# Substitutions in a minibinder against a Pedobacter histidine phosphatase family protein

The binder covers a largely polar surface of a histidine phosphatase family protein from Pedobacter, built mostly from loops. All structures and binding effects here come from computation, not measurement.

Target sequence: MKKLLFFLGCFLVLQQAFAQHSTTVYIVRHAEKQTQDKKNQDPSLNELGKQRAEDLKTYLAKEKIGHIFTTPYKRNQETAAPLAKHLDLGIEFYEAHDTAFLAKRVKQELVGKRILVVGHSNTVIKIAEALGAKLSLKELQEEDYDFIIQLKIKGDKVKSQIKHFGKVHHSSSI

Starting binder, 81 residues: MSPDDMRELYKLLFQYVKENKVKVGKFGGAYDSPEEAYQQFQNELALTQEVLANAKLTKKQRRLTKQRIKEVKAELERLSQ

Structure prediction before any mutation:
């Protein structure tokens, strides 16, 4: 009886400690890709994109990122690679169709962590919304490469900021 | 289709590709343009139709596969306008 109450009390204290820590998620689109081969469905980054991947590393180098998620596409992995190498982190894969599952994992398994997610122009906003952000923008445009969405998640509360990094590359509407 | 049903369907499709060594282009909803979206939906439609015709499916898997074919055809129609 006393041992069970002690363990339950410790569990409740740990739950309260995790509920008070914020989870931080940075969400970006993959950097600029090669376009010379229209039949290549998995192109690598171009030179502008390689520089943007380095700029992402510089932007996040001191943010204590502990988890990096990309889709399996070369351009997504290459966007995260400079930061992953700098921090000696592995890249964890998620599937683009499965953003609700990614959001669930972040909210249930990665409480209090600091996370980078590399998505696609059609998924970046959906990932943010699945994490609880309320954004007016429904997706990035094809030319939008320099957005970084920062989410701070504490329990059910989510604060979002949209910022830019590296060389300017986005539509004028944002 | 619900997120859980979509996940179950895509597990079925990827398992079929692996077990049967199917050569299929990219699919799964990651694209940067309408042209890439169209290509991915074409790839998915062909694969999903092959699964419906050739795989041993549960009643639920058959329902999900048929539902997805309808959804992908609708997306292809929308993108062709």
């Amino acid at each position: 009886m006393k041992k069970l109450l002690f363990f339950l009390g410790c569990f409740l204290v740990l739950q309260q400690a995790f509920a008070q820590h914020s989870t931080t998620v940075y969400i970006v689109r993959h950097a600029e890709k090669q376009t010379q081969d229209k039949k290549n469905q998995d192109p690598s980054l171009n030179e502008l994109g390689k520089q943007r991947a380095e700029d992402l590393k510089t932007y996040l180098a001191k943010e204590k990122i502990g988890h990096i998620f990309t889709t399996p596409y070369k351009r997504n992995q290459e966007t995260a690679a400079p930061l992953a190498k700098h921090l000696d982190l592995g890249i964890e894969f998620y599937e683009a169709h499965d953003t609700a599952f990614l959001a669930k994992r972040v909210k249930q398994e990665l409480v209090g962590k600091r996370i980078l997610v590399v998505g696609h122009s059609n998924t970046v906003i959906k990932i943010a919304e699945a994490l609880g952000a309320k954004l007016s923008l429904k997706e990035l445009q094809e030319e939008d490469y320099d957005f970084i969405i920062q989410l701070k998640i504490k329990g059910d509360k989510v604060k979002s900021q949209i910022k830019h990094f590296g060389k300017v590359h986005h539509s004028s509407s944002i | 289709m619900s997120p859980d049903d979509m996940r179950e369907l895509y597990k079925l499709l990827f398992q079929y590709v692996k077990e049967n060594k199917v050569k299929v282009g990219k699919f799964g909803g990651a694209y940067d343009s309408p042209e890439e979206a169209y290509q991915q939906f074409q790839n998915e439609l062909a694969l999903t139709q092959e699964v419906l015709a050739n795989a041993k499916l549960t009643k639920k898997q058959r329902r999900l596969t048929k539902q997805r074919i309808k959804e992908v055809k609708a997306e292809l129609e929308r993108l062709s306008q």

On the target, R29, K33 and R75 form a basic cluster near H30. The site also includes Y73, Q41 and D42, the H120 to N122 loop, and the stretch from E95 to F101. The binder meets it with two helices and the loop between them. Each variant is built on, and compared with, the best design so far, called the incumbent. Substitution positions always belong to the binder.

## Variant 1

With D to Y at position 32 and Q to H at position 39, predicted binding is much weaker. The binder's loop residue D32 forms salt bridges with target R29, K33 and R75 and hydrogen bonds with H30 and S121, whereas Q39, in helix 2, only grazes target Q41. The variant cannot be placed reliably. Losing the negative charge is the likelier cause, though the substitutions are not separated.

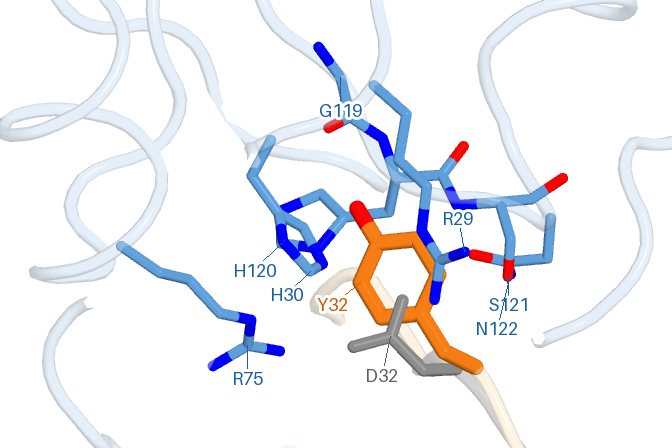
D to Y at position 32, overlaid on the incumbent's pose near target R29, H30 and R75, with the old side chain gray, the new one orange and target residues blue. Only one of the repeated predictions is pictured each time, with dashes for its possible hydrogen bonds; some don't hold up in repeat predictions, and the text doesn't count them.

## Variant 2

Y to M at position 10, D to E at position 32 and S to F at position 33 are together computed to be strongly unfavorable. In the incumbent, Y10 of helix 1 rests against target H97, and S33 in the loop brushes target E142. Glutamate keeps the charge at position 32 but reaches farther, which may misalign it. Without a dependable model of the complex, no single substitution can be blamed.

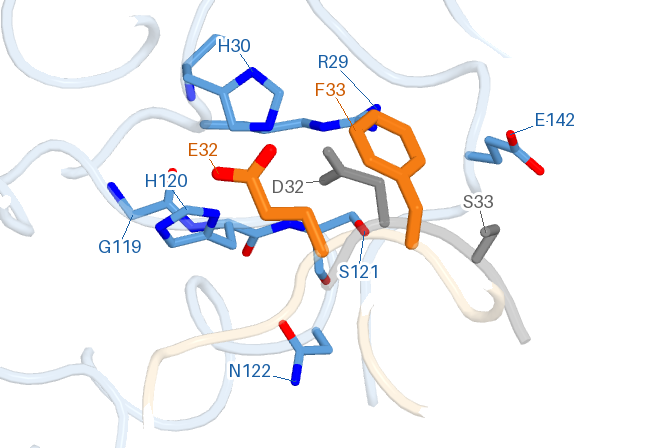
D to E at position 32 and S to F at position 33, overlaid on the incumbent's pose near target R29, H30 and E142.

## Variant 3

Combining P to K at position 3, G to I at position 28 and N to Q at position 43 is predicted to be highly deleterious. The binder's P3 touches target A100, G28 pairs backbone to backbone with target H97, and N43 hydrogen bonds to target Q41. The variant's placement is uncertain. One possibility is that a branched side chain disrupts the close approach glycine allows.

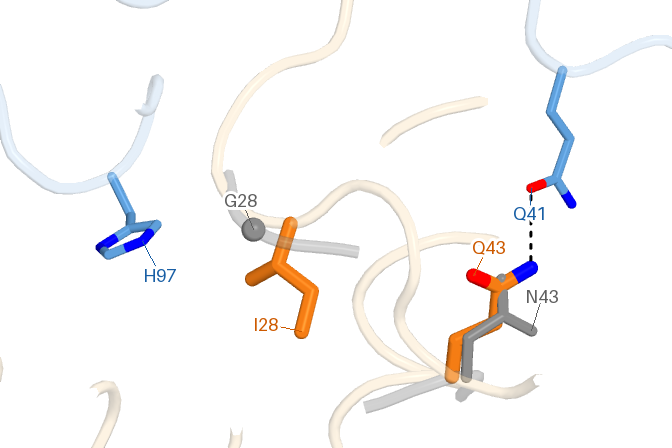
G to I at position 28 and N to Q at position 43, with target H97 and Q41.

## Variant 4

Predicted binding is far weaker after Y to T at position 10 and Q to F at position 40, and no clear binding mode emerges. Threonine offers less reach toward target H97. Phenylalanine cannot make the hydrogen bond that Q40, in helix 2, makes to target Y73. Either loss could matter.

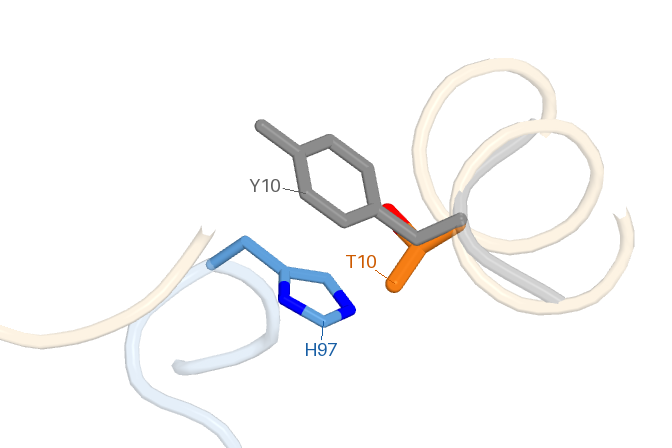
Y to T at position 10, overlaid on the incumbent's pose beside target H97.

## Variant 5

Y to G at position 10, Y to S at position 31 and N to H at position 43 are jointly computed to be very unfavorable. They remove the binder rings that lie against target H97 and N122 and alter the hydrogen-bond partner of target Q41. Serine could in principle keep the backbone bonds from position 31 to target S121 and N122, but the model is too uncertain to tell.

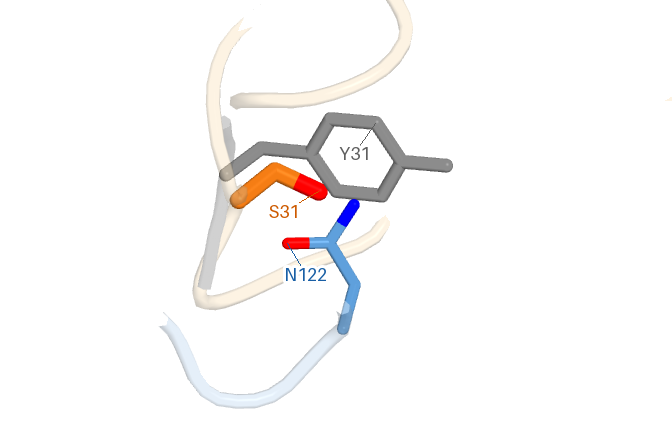
Y to S at position 31, overlaid on the incumbent's pose beside target N122.

## Variant 6

A to G at position 30 with L to I at position 47 is predicted to be beneficial. The binder's A30 sits against target Y73 and H120, while G30 instead makes a backbone hydrogen bond to target R75. The neighboring G29 switches its backbone bond from target N122 to Y73. Position 47, in helix 2, has no lasting target contact before or after. Dropping the methyl group may let the loop settle differently, although an indirect effect of I47 remains possible. Both substitutions carry forward.

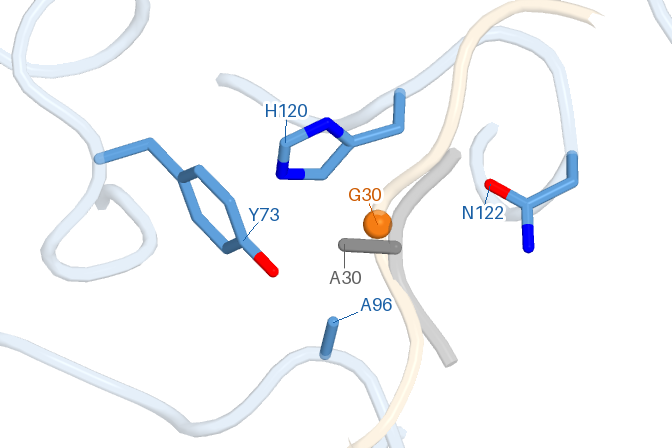
A to G at position 30, with target Y73, A96, H120 and N122.

## Variant 7

With F to L at position 14 and G to N at position 30, predicted binding is much weaker, and the binder finds no convincing position. F14 is a helix 1 residue that lies against target H97 in the starting design. Asparagine adds a side chain where the binder's backbone approaches target R75, so crowding is plausible but unproven.

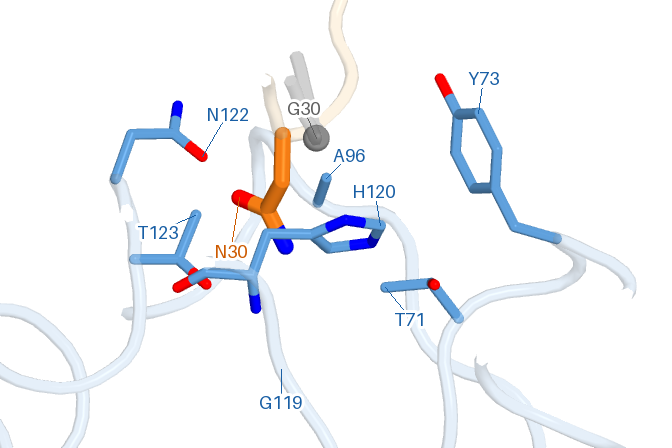
G to N at position 30, overlaid on the incumbent's pose near target Y73, H120 and N122.

## Variant 8

R to P at position 7 is, by itself, predicted to be severely deleterious. The binder's R7 forms a salt bridge with target D98 and leans on F101. The variant has no trustworthy placement. Proline removes the charge and can also distort helix 1, and this result cannot distinguish the two effects.

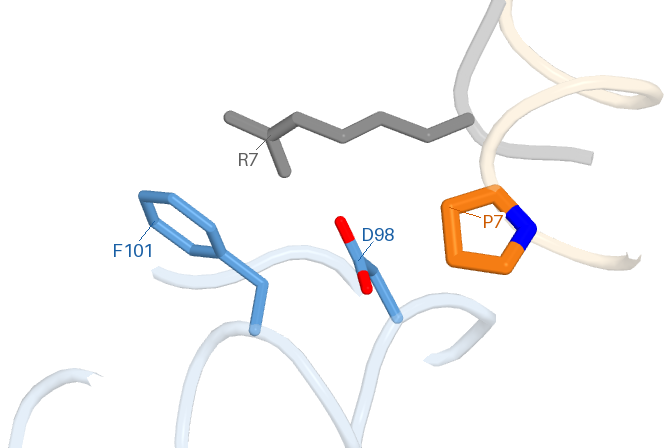
R to P at position 7, with target D98 and F101.

## Variant 9

D to E at position 32 plus E to F at position 36 is computed to be strongly unfavorable, leaving the complex poorly defined. Both binder acids form salt bridges with target K33, and D32 also engages R29 and R75. Lengthening one and replacing the other with a nonpolar ring probably spoils the match to the basic cluster. Glutamate at position 32 again appears only alongside another change.

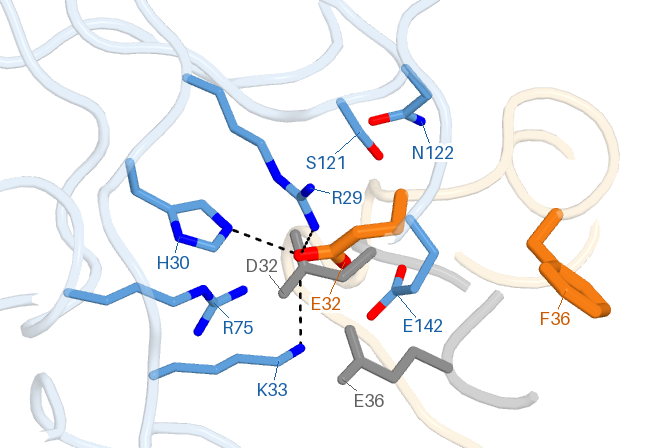
D to E at position 32 and E to F at position 36, with target R29, H30, K33 and R75.

## Variant 10

After Y to H at position 10, predicted binding is stronger. The binder's H10 keeps the contact with target H97 and adds a hydrogen bond to it, suggesting that a compact ring with polar nitrogens suits this spot.

The binder's loop also adjusts. K26 leaves target Q41 and bonds to the backbone of P72. G28 and G29 gain backbone bonds to target Y73 and N122, respectively, while G30 loses its bond to R75. This variant becomes the incumbent.

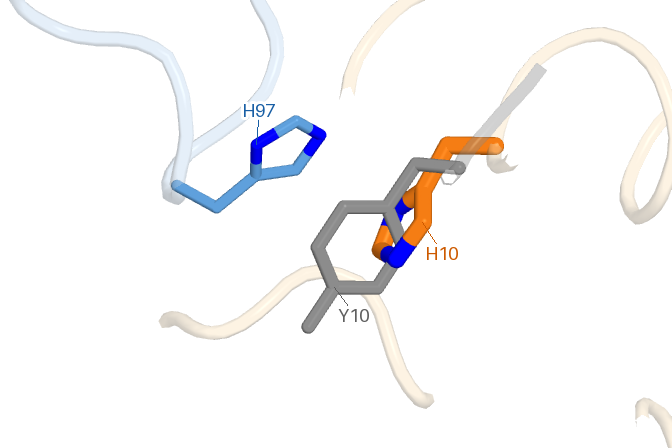
Y to H at position 10, beside target H97.

## Variant 11

M to Q at position 6, F to L at position 14 and E to D at position 35 are together computed to be favorable. In helix 1, Q6 lies against target H97 as M6 does. F14, by now resting on target E95, gives way to a leucine that scarcely reaches it. Position 35, in helix 2, stays without a stable target contact.

Meanwhile, the binder's H10 moves its hydrogen bond from target H97 to E95 and touches both. The smaller leucine may make room for this, but no substitution is isolated. Its acceptance here points toward N30 as the problem in variant 7. All three substitutions carry forward.

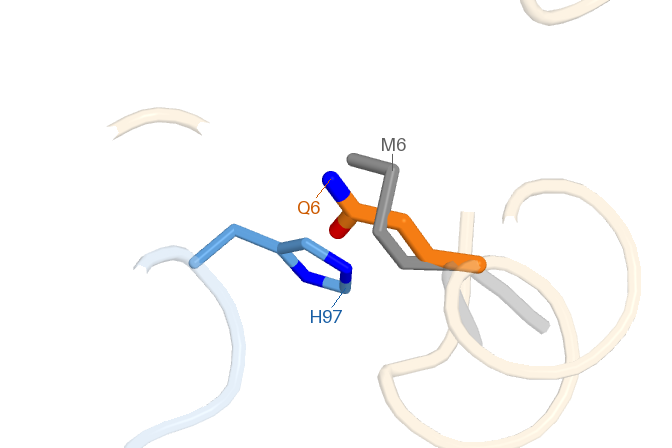
M to Q at position 6, beside target H97.

## Variant 12

Q to E at position 6, Y to V at position 31 and E to I at position 36 are predicted to be highly deleterious as a set. Isoleucine cannot keep the salt bridges that the binder's E36 now makes with target K33 and R75. Valine removes the ring against target N122, and E6 brings a negative charge beside target H97. The resulting complex is too uncertain to rank these causes.

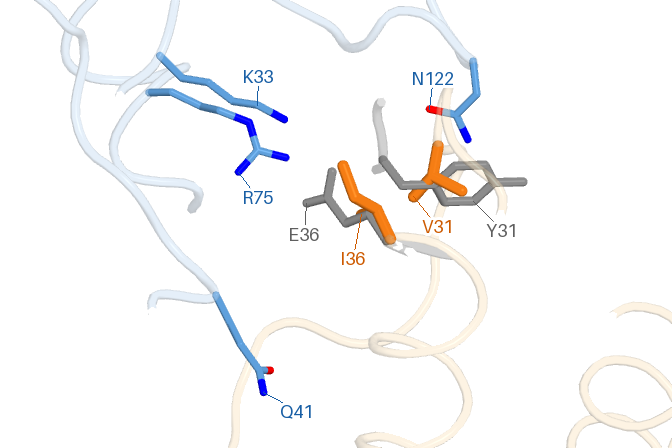
Y to V at position 31 and E to I at position 36, overlaid on the incumbent's pose near target K33, R75 and N122.

## Variant 13

For Q to F at position 6 with H to Y at position 10, predicted binding is far weaker. Both new rings contact target H97, but position 10 loses its hydrogen bond and contact with target E95. The binder's K26 gives up target D42 and P72, and G28 loses its bond to Y73. New contacts from binder P3, K26 and G28 to target A100, Q41 and H97, respectively, apparently do not compensate.

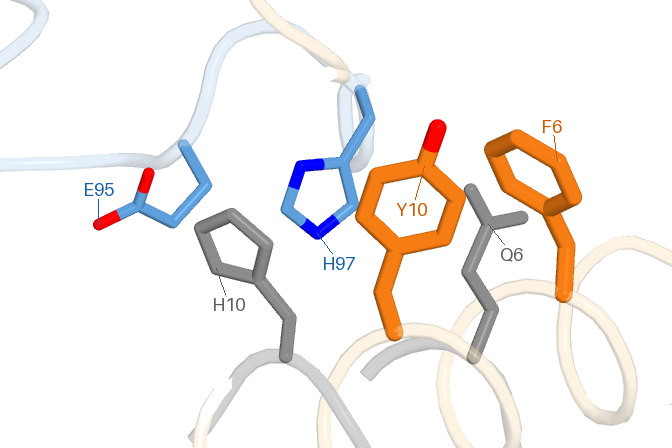
H to Y at position 10 and Q to F at position 6, with target E95 and H97.

## Variant 14

H to Y at position 10 alone is computed to be strongly unfavorable, so variant 13's loss need not involve F6. Tyrosine again touches target H97 but not E95, and the binder's Q6 slips off H97. Binder K26 gains a backbone bond to target Q41, and S33 meets target E142.

The bonds from binder K26 to target P72 and from G28 to target Y73 arrive with histidine and vanish in both reversions. Position 10 therefore seems to influence how the loop sits.

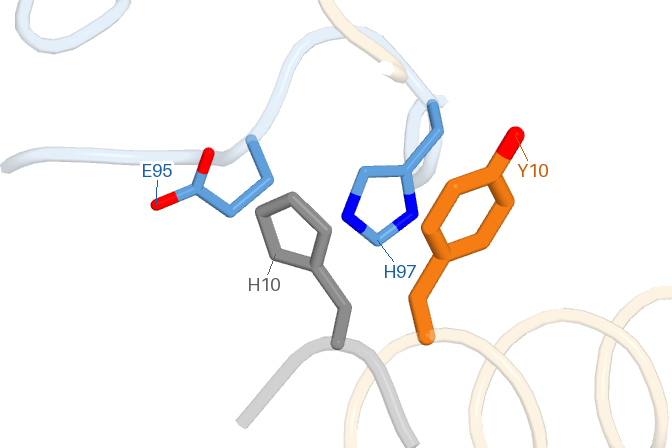
H to Y at position 10, with target E95 and H97.

## Variant 15

D to F at position 32 is predicted to be severely deleterious, and no reliable complex forms in the model. A bulky neutral ring cannot replace the binder's salt bridges to target R29, K33 and R75 or its hydrogen bond to H30. This isolates the importance of position 32, though charge and size change together.

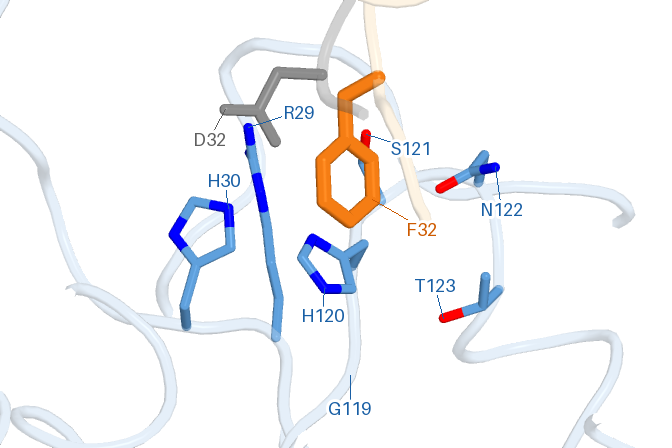
D to F at position 32, overlaid on the incumbent's pose near target R29, H30 and H120.

## Variant 16

Predicted binding is much weaker with R to H at position 7 and D to L at position 32, and the binder's location is unresolved. Histidine is shorter and mostly neutral, a poor replacement in the salt bridge to target D98. Leucine is closer to aspartate in shape than phenylalanine is, but offers the basic cluster no charge. Either could explain the loss.

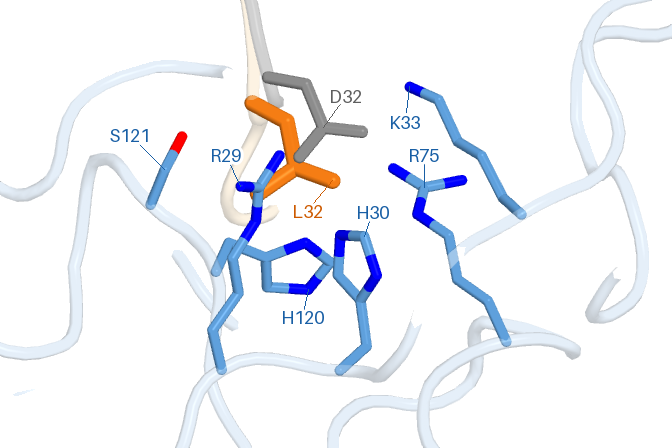
D to L at position 32, overlaid on the incumbent's pose near target R29, H30, K33 and R75.

## Variant 17

K to Y at position 26 with G to T at position 30 is computed to be very unfavorable. The binder's K26 lies along target Y73, forms a salt bridge with D42 and bonds to the backbone of P72. Tyrosine lacks its charge, and threonine may crowd the spot where G30's backbone now bonds to target Y73. No credible placement is available to decide between them.

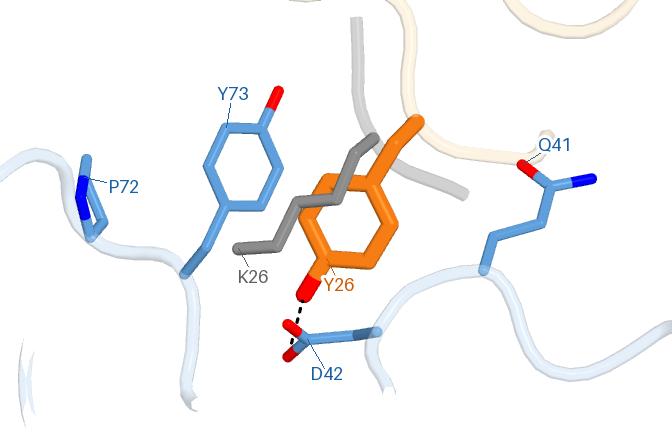
K to Y at position 26, with target Q41, D42, P72 and Y73.

## What the predictions favor

The best design is variant 11, with a confidently modelled interface and much stronger predicted binding than the start. It carries Q6, H10, L14, G30, D35 and I47 as its substitutions.

Final sequence: MSPDDQRELHKLLLQYVKENKVKVGKFGGGYDSPDEAYQQFQNELAITQEVLANAKLTKKQRRLTKQRIKEVKAELERLSQ

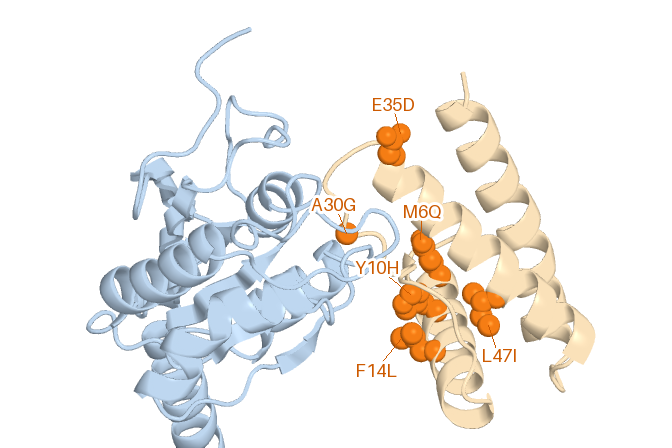
The whole final complex, with the target pale blue, the binder pale orange and side chains that differ from the start as orange spheres.

The predictions favor acids facing the target's R29, K33 and R75, above all aspartate at binder position 32, supported by E36. They favor glycines at positions 28 to 30, whose backbones bond to target Y73, H97 and N122, followed by Y31 against target N122. In helix 1 they favor histidine at position 10, between target E95 and H97, and arginine at position 7, paired with D98. Binder K26 supplies a positive charge for target D42, and the amides of Q40 and N43 bond to target Y73 and Q41. Only positions 7, 10 and 32 are tested singly, so the other preferences are less certain.

The changes to avoid, on these predictions, are nonpolar replacements for the binder's paired charges, bulky side chains in the glycine stretch, proline at position 7 and tyrosine in place of H10.